The target is a chitin-binding type-2 domain-containing protein from Neoptera, a group of winged insects, and the binder is a nanobody.

Target sequence: MTSTRWTILTFGIFAILYFKWTVSQDAVDYPTYNTVPKGLSFTCASRPPGYYADPQAQCQVWHWCLPTGAMYSFLCPNGTVFNQQFRVCDWWFNVDCPASPDYYKVNDDLYKDQKGNYI

Starting nanobody: QLQLVESGGGLVQAGGSLRLSCTASGSTWNMGWFRQGPGKEREFVAYITRYSGAIYYADSVKGRFTISRDNAKNTLYLQMNSLKSEDTAVYYCAAVASSYSRDLVWGKGTRVTVSS

In silico complex, binder last:
């Protein structure tokens, strides 16, 4: 009668839990807002409809410019900022926030039909 | 696969200085330093972006540490001045491989010990 099979399983489980414990503890020390700050200079005027990171708010704020000209502003969850290239809230480490305006052009065709007319 | 190799760790007296280096096997997007002290969780230290070169520091190291990168050499640096015993940790280089990647790549770490 040998119990070596249980010993191997318990060792493997312990190693998995230890690895998860060390990897899941990344500390994120990025400034965060509780609300959309006032005094942001971003405007939808003269911009195509789409989604726009706001570098003035360290890209934690992003703006939705509708085809009607209306604007809505949003916060990404703490530890995330708006990735302009993919138009999603993403881990701050993945994003080069001051470079966001160079990617605004990803919005150019977002609200266009097959013939290039705005919807 | 992108690989990161840290160097420059060692034993130093409090108030002293060290310079860490991290060499990547290829091009990287954003890069940074993290550290893990004895019995502590891994914590953010410093971060530098690829395109704009924006720099961010943890509050605990502001004014004492300086991050920089040399993209031609695929190398990240951390100049650590006015070292304290609280800075004792294994220091890890971290990088994003490209602007399309969502996962961090980690080095094996370099040990820094600050003696009183």
């Amino acid at each position: 009668m040998t119990s070596t099979r249980w010993t191997i399983l318990t060792f493997g489980i312990f190693a998995i839990l230890y690895f998860k414990w060390t990897v899941s503890q990344d500390a994120v020390d990025y400034p965060t807002y509780n609300t959309v700050p006032k005094g942001l200079s971003f405007t939808c005027a003269s911009r195509p409809p789409g989604y726009y990171a706001d570098p003035q708010a360290q890209c934690q704020v992003w703006h939705w410019c509708l085809p009607t000209g209306a604007m809505y502003s949003f916060l990404c969850p703490n530890g995330t900022v708006f990735n302009q290239q993919f138009r999603v809230c993403d881990w701050w480490f993945n994003v080069d926030c001051p470079a966001s305006p160079d990617y605004y052009k990803v919005n150019d065709d977002l609200y266009k039909d097959q013939k290039g007319n705005y919807i | 696969q992108l690989q990161l190799v840290e160097s420059g760790g060692g034993l130093v007296q409090a108030g002293g200085s060290l310079r860490l280096s991290c060499t990547a096997s290829g091009s990287t997007w954003n890069m940074g330093w993290f550290r893990q002290g004895p019995g502590k969780e891994r914590e953010f230290v410093a971060y530098i972006t690829r395109y704009s070169g924006a720099i961010y520091y943890a509050d605990s190291v502001k004014g004492r540490f300086t991050i920089s990168r040399d993209n031609a050499k695929n190398t990240l640096y951390l100049q650590m001045n006015s070292l304290k015993s609280e800075d004792t940790a294994v220091y890890y280089c971290a990088a994003v491989a490209s602007s399309y990647s969502r996962d961090l790549v980690w080095g094996k770490g370099t040990r820094v010990t600050v003696s009183s």

The site lies mainly between target Asn83 and Val106, a stretch that presents the aromatic Trp92 and Phe93 and the acidic Asp90, Asp96 and Asp102. Numbering is sequential along each chain and follows no antibody scheme. All structures here are computed, and every statement about binding comes from a prediction rather than a measurement. Each variant is built on and compared with the current lead, initially the starting nanobody.

## Variant 1: position 51

With lysine in place of Tyr51, predicted affinity increases. The tyrosine hydrogen-bonds to target Asp102; the lysine forms a salt bridge with it and keeps the contacts with target Asp96 and Ala99. Charge pairing probably explains the gain, and this variant becomes the current lead.

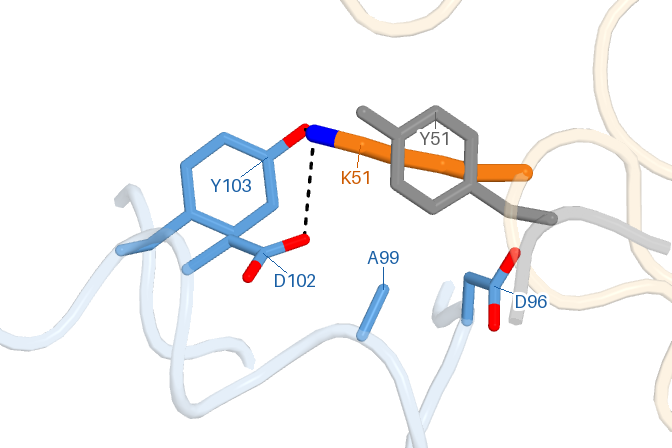
Lysine (orange) in place of Tyr51 (gray), with target Asp96, Ala99, Asp102 and Tyr103 (blue). These views use one predicted model apiece and draw its polar contacts as dashes; the text goes by what most predictions agree on, which may be fewer bonds.

## Variant 2: position 100

Tryptophan in place of Tyr100 comes out ahead in the prediction. The tyrosine only grazes target Gln85, whereas the broader indole rests against both Gln85 and Tyr103, plausibly burying more surface. The pose shifts, bringing binder Trp29 against target Tyr103 too. The substitution is carried forward.

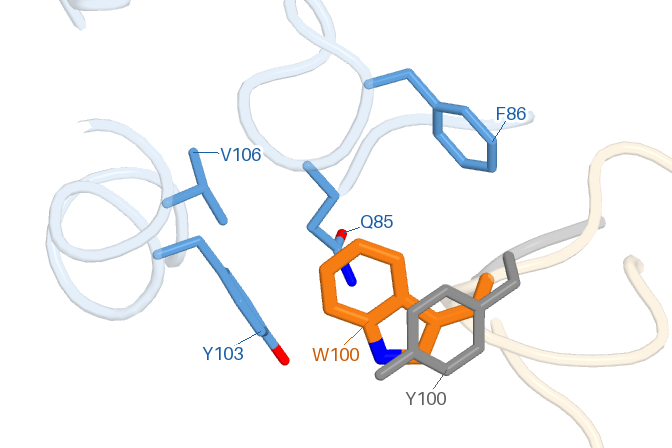
Tryptophan in place of Tyr100, old binder overlaid on the new pose, with target Gln85, Phe86, Tyr103 and Val106.

## Variant 3: position 96

Tyrosine in place of Val96 makes a far poorer predicted binder. Both side chains meet target Phe93 and Asn94, but the nanobody moves, and binder Trp29 and Trp100 lose target Tyr103 and Gln85, respectively. The ring is probably too bulky here.

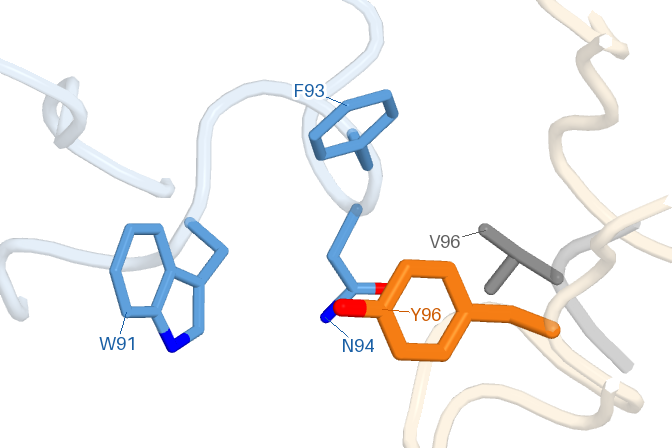
Tyrosine in place of Val96, with target Trp91, Phe93 and Asn94.

## Variant 4: position 99

With leucine in place of Ser99, the modelled interface deteriorates sharply. The serine's backbone hydrogen bond to target Gln85 gives way to packing against Gln85 and Phe86. The pose shifts, separating binder Phe34 from target Phe93 and breaking the bond from binder Tyr47 to the target's Trp92 backbone.

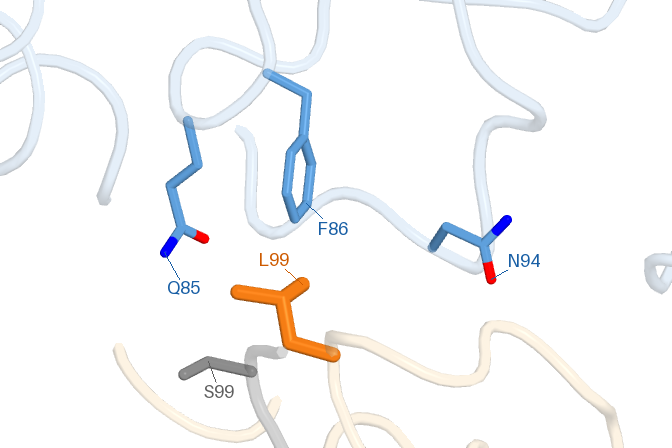
Leucine in place of Ser99, with target Gln85, Phe86 and Asn94.

## Variant 5: position 99

Isoleucine in place of Ser99 decreases predicted affinity, though less than leucine does. It touches target Gln85 without the backbone hydrogen bond, and binder Phe34 again leaves target Phe93 as the pose shifts. A larger hydrophobic side chain seems to unseat this loop.

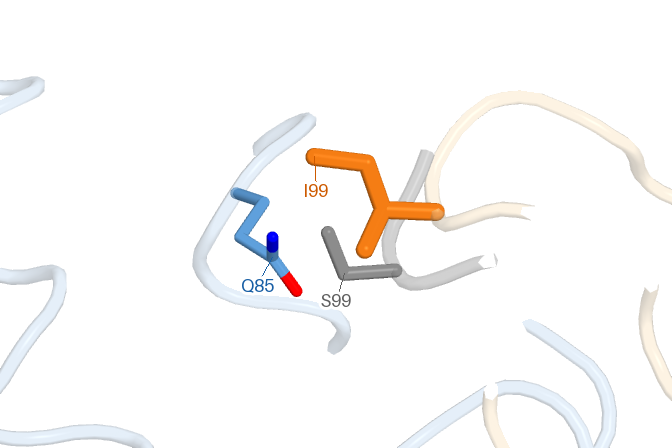
Isoleucine in place of Ser99, with target Gln85.

## Variant 6: position 102

Alanine in place of Arg102 comes out far behind in the prediction. The arginine lies against target Phe86 and forms a salt bridge with Asp90; alanine merely brushes target Phe93 and Asn94 in a shifted pose. The position likely depends on arginine's reach and charge.

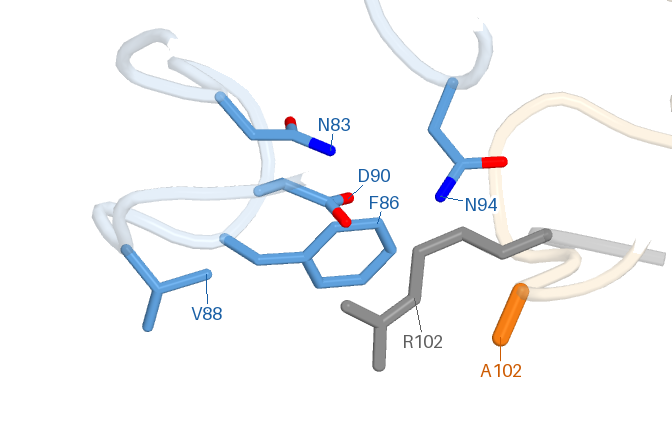
Alanine in place of Arg102, with target residues including Phe86, Asp90 and Asn94.

## Variant 7: positions 50 and 104

With glycine in place of Arg50 and isoleucine in place of Leu104, the modelled interface improves. Position 50 hardly meets target Asp96 either way, while isoleucine keeps target Phe93 and adds Trp91. Binder Trp29 loses its hydrogen bond to the target's Asn94 backbone. The added hydrophobic contact may help, but neither substitution is tested alone. Both enter the current lead.

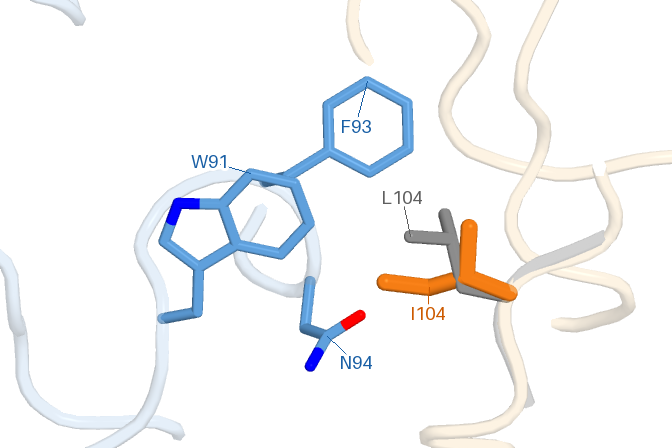
Isoleucine in place of Leu104, old binder overlaid on the new pose, with target Trp91, Phe93 and Asn94.

## Variant 8: position 52

Leucine in place of Ser52 greatly decreases predicted affinity. The serine hydrogen-bonds to target Asp96 through both backbone and hydroxyl. Leucine keeps the backbone bond and adds contact with target Ala99, which apparently cannot make up for the missing hydroxyl.

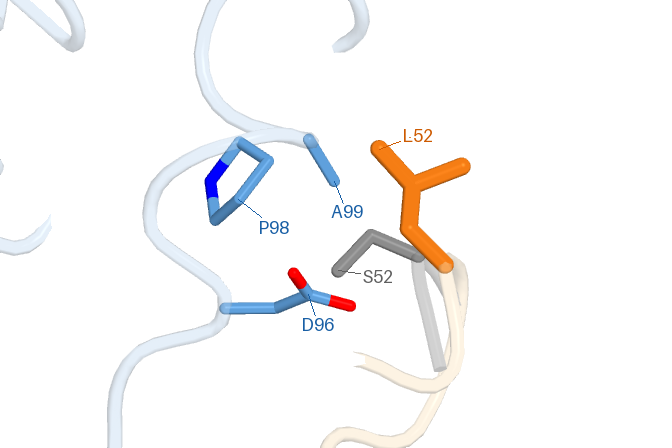
Leucine in place of Ser52, old binder overlaid on the new pose, with target Asp96, Pro98 and Ala99.

## Variant 9: positions 99 and 100

Methionine in place of Ser99 and glutamine in place of Trp100 give a much poorer predicted binder. Methionine touches target Gln85 and Tyr103 but lacks the backbone bond to Gln85. Glutamine only skims target Phe86, giving up the indole's contacts with Gln85, Tyr103 and Val106. Either loss could be responsible.

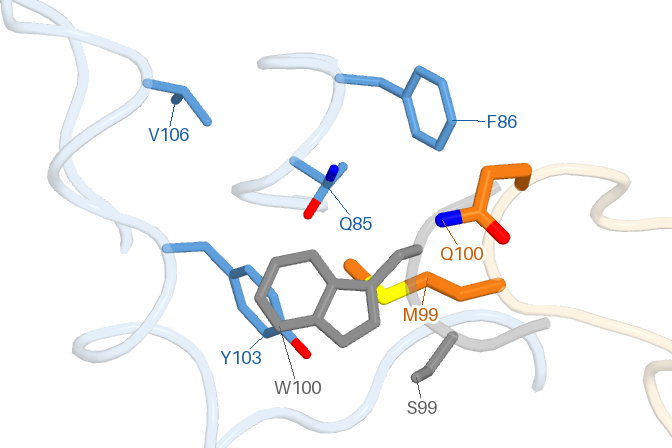
Methionine in place of Ser99 and glutamine in place of Trp100, with target Gln85, Phe86, Tyr103 and Val106.

## Variant 10: positions 52 and 104

With glutamine in place of Ser52 and phenylalanine in place of Ile104, the variant falls far behind in the prediction. In the current lead, the serine bonds to target Asp96 and the isoleucine sits against target Trp91 and Phe93. The variant cannot be placed reliably, so crowding by either larger side chain is only a guess.

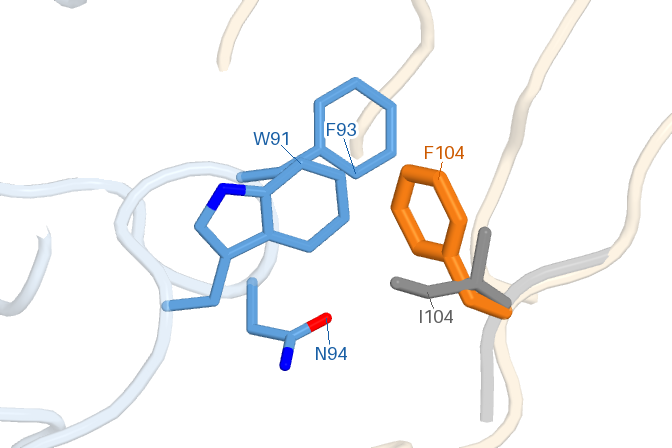
Phenylalanine in place of Ile104, overlaid on the earlier pose, with target Trp91, Phe93 and Asn94.

## Variant 11: position 30

Aspartate in place of Asn30 decreases predicted affinity steeply. The asparagine hydrogen-bonds to the target backbone at Phe93 and Val95, and the variant has no dependable binding geometry to compare. Aspartate has a similar shape, so the missing amide donor or the added charge near target Asp96 is the likely cause.

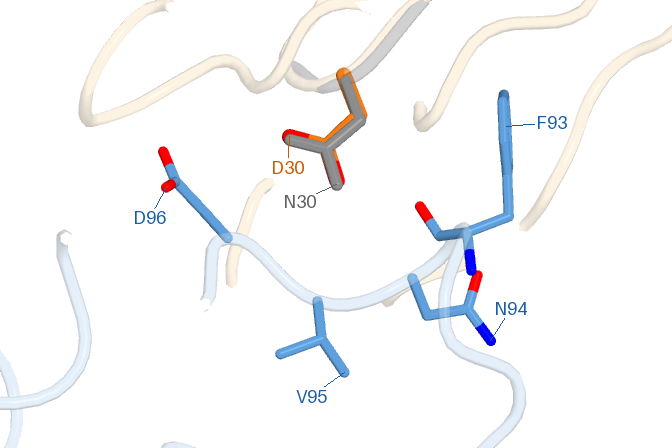
Aspartate in place of Asn30, overlaid on the earlier pose, with target Phe93 through Asp96.

## Variant 12: position 56

Methionine in place of Tyr56 leaves predicted affinity about the same. Glancing contacts with target Ala27 and Pro98 are exchanged for packing against Asp29, suggesting a peripheral position. The current lead keeps its tyrosine.

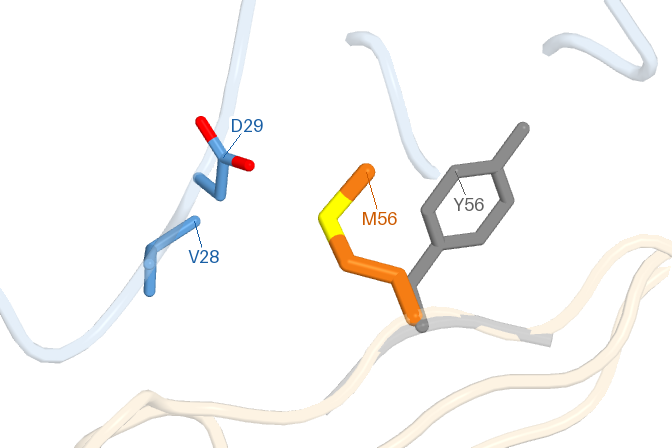
Methionine in place of Tyr56, old binder overlaid on the new pose, with target Val28 and Asp29.

## Variant 13: positions 47 and 101

With phenylalanine in place of both Tyr47 and Ser101, the modelled interface deteriorates. Binder Phe47 still meets target Trp92 and Phe93 but has no hydroxyl to bond with the Trp92 and Val95 backbone. Position 101 goes from grazing target Phe86 to having no consistent partner, and binder Trp100 loses target Tyr103 and Val106. The missing hydroxyl is a plausible cause, though not isolated here.

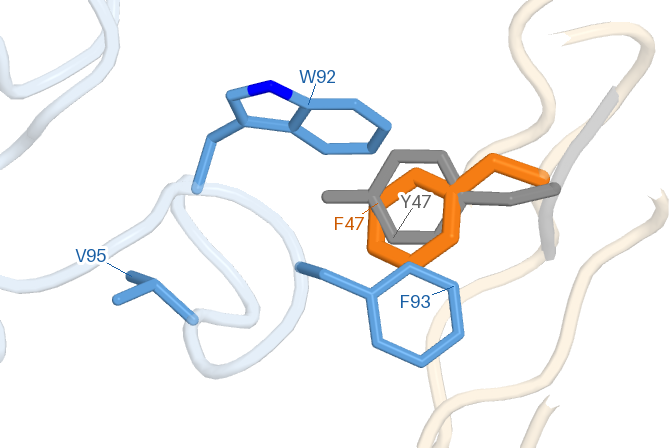
Phenylalanine in place of Tyr47, old binder overlaid on the new pose, with target Trp92, Phe93 and Val95.

## Variant 14: position 30

Serine in place of Asn30 yields a far poorer predicted binder. The bonds to the target's Phe93 and Val95 backbone disappear, the pose shifts, and binder Trp100 leaves target Tyr103 and Val106. Serine is probably too short; taken with the aspartate result, this points to a need for the amide itself.

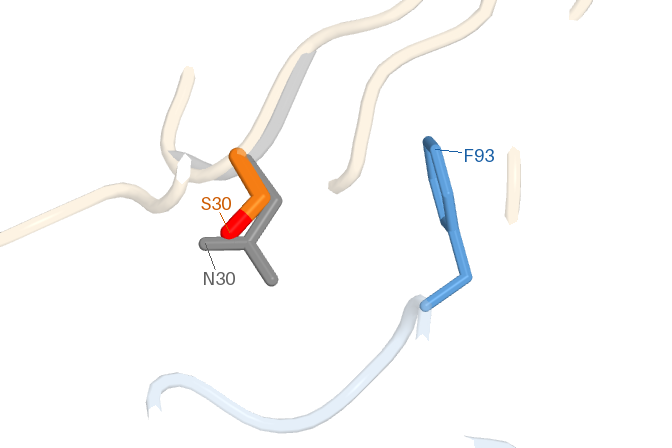
Serine in place of Asn30, old binder overlaid on the new pose, with target Phe93.

## Variant 15: position 47

Arginine in place of Tyr47 comes out roughly level in the prediction. It preserves the packing against target Trp92 and Phe93 and the bond to the Val95 backbone. A new salt bridge with target Asp29 may offset the lost bond to the Trp92 backbone. Tyrosine stays in the current lead.

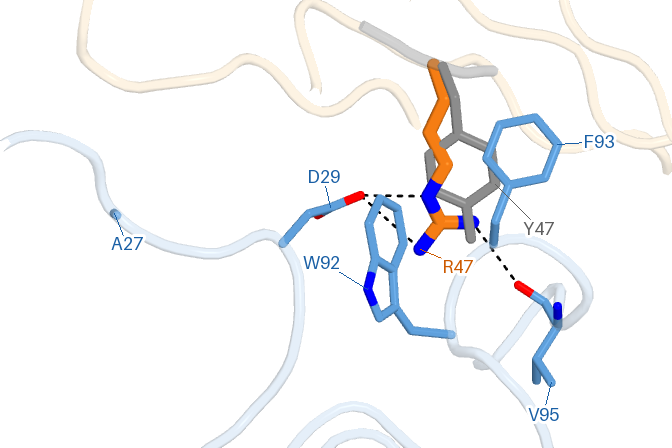
Arginine in place of Tyr47, with target residues including Asp29, Trp92, Phe93 and Val95.

## Variant 16: position 56

With arginine in place of Tyr56, predicted affinity is essentially unchanged. Arginine only brushes target Tyr30, much as tyrosine does Ala27 and Pro98, which again suggests that this position contributes little. The substitution is not kept.

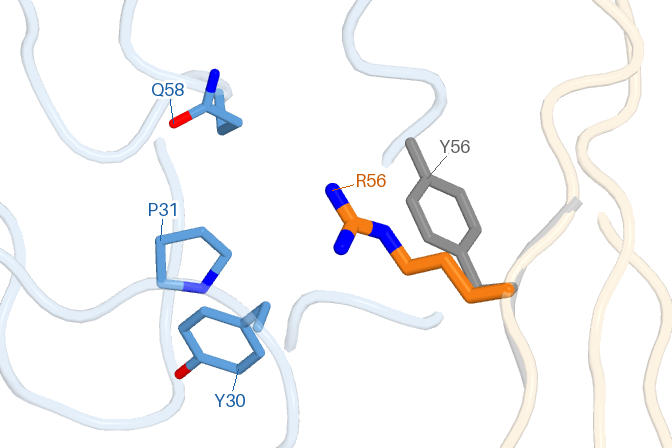
Arginine in place of Tyr56, old binder overlaid on the new pose, with target Tyr30, Pro31 and Gln58.

## Variant 17: position 47

Tryptophan in place of Tyr47 makes the modelled interface deteriorate severely. The indole contacts target Trp92 and Phe93 but lacks the bond to the Val95 backbone that tyrosine and arginine share. The nanobody shifts, perhaps to accommodate the bulk, and binder Phe34 and Ala94 come away from target Phe93.

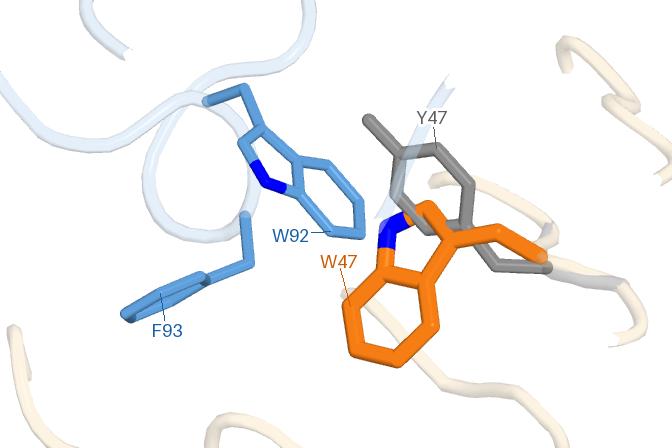
Tryptophan in place of Tyr47, with target Trp92 and Phe93.

## The final design

The best design is variant 7, a far better predicted binder than the start, with a confidently modelled interface. It carries glycine in place of Arg50, lysine in place of Tyr51, tryptophan in place of Tyr100 and isoleucine in place of Leu104.

Final sequence: QLQLVESGGGLVQAGGSLRLSCTASGSTWNMGWFRQGPGKEREFVAYITGKSGAIYYADSVKGRFTISRDNAKNTLYLQMNSLKSEDTAVYYCAAVASSWSRDIVWGKGTRVTVSS

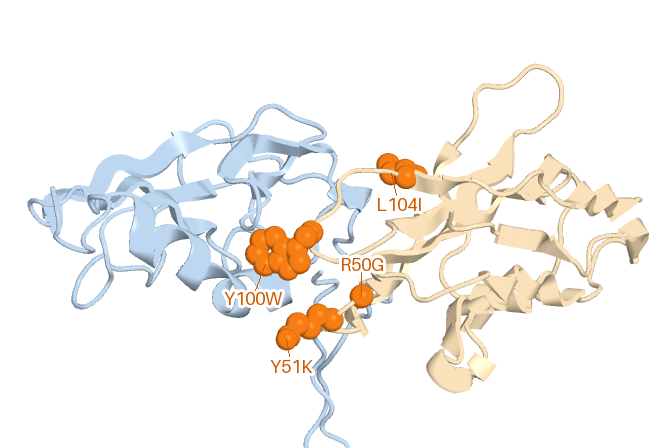
The final complex, target pale blue and binder pale orange, with side chains that differ from the start as orange spheres.

## What this target wants

The predictions favor snug hydrophobic packing around target Trp91, Trp92 and Phe93, supplied by binder Phe34, Phe44, Tyr47, Val96 and Ile104. They also favor hydrogen bonds to the adjoining target backbone, from an asparagine at binder position 30 and a tyrosine or arginine at 47.

Around this core, the preferred binder matches the target's acids: Lys51 pairs with target Asp102, Arg102 with target Asp90, and the hydroxyl of Ser52 with target Asp96. A small serine at 99 and a broad tryptophan at 100 cover target Gln85, Tyr103 and Val106, while binder position 56 tolerates varied side chains.

The predictions argue against extra bulk at binder positions 52, 96 and 99, tryptophan at 47, aspartate or serine at 30, and truncation at 102. On this surface, added hydrophobic contact does not appear to repay the loss of a well-placed hydrogen bond at position 52 or 99.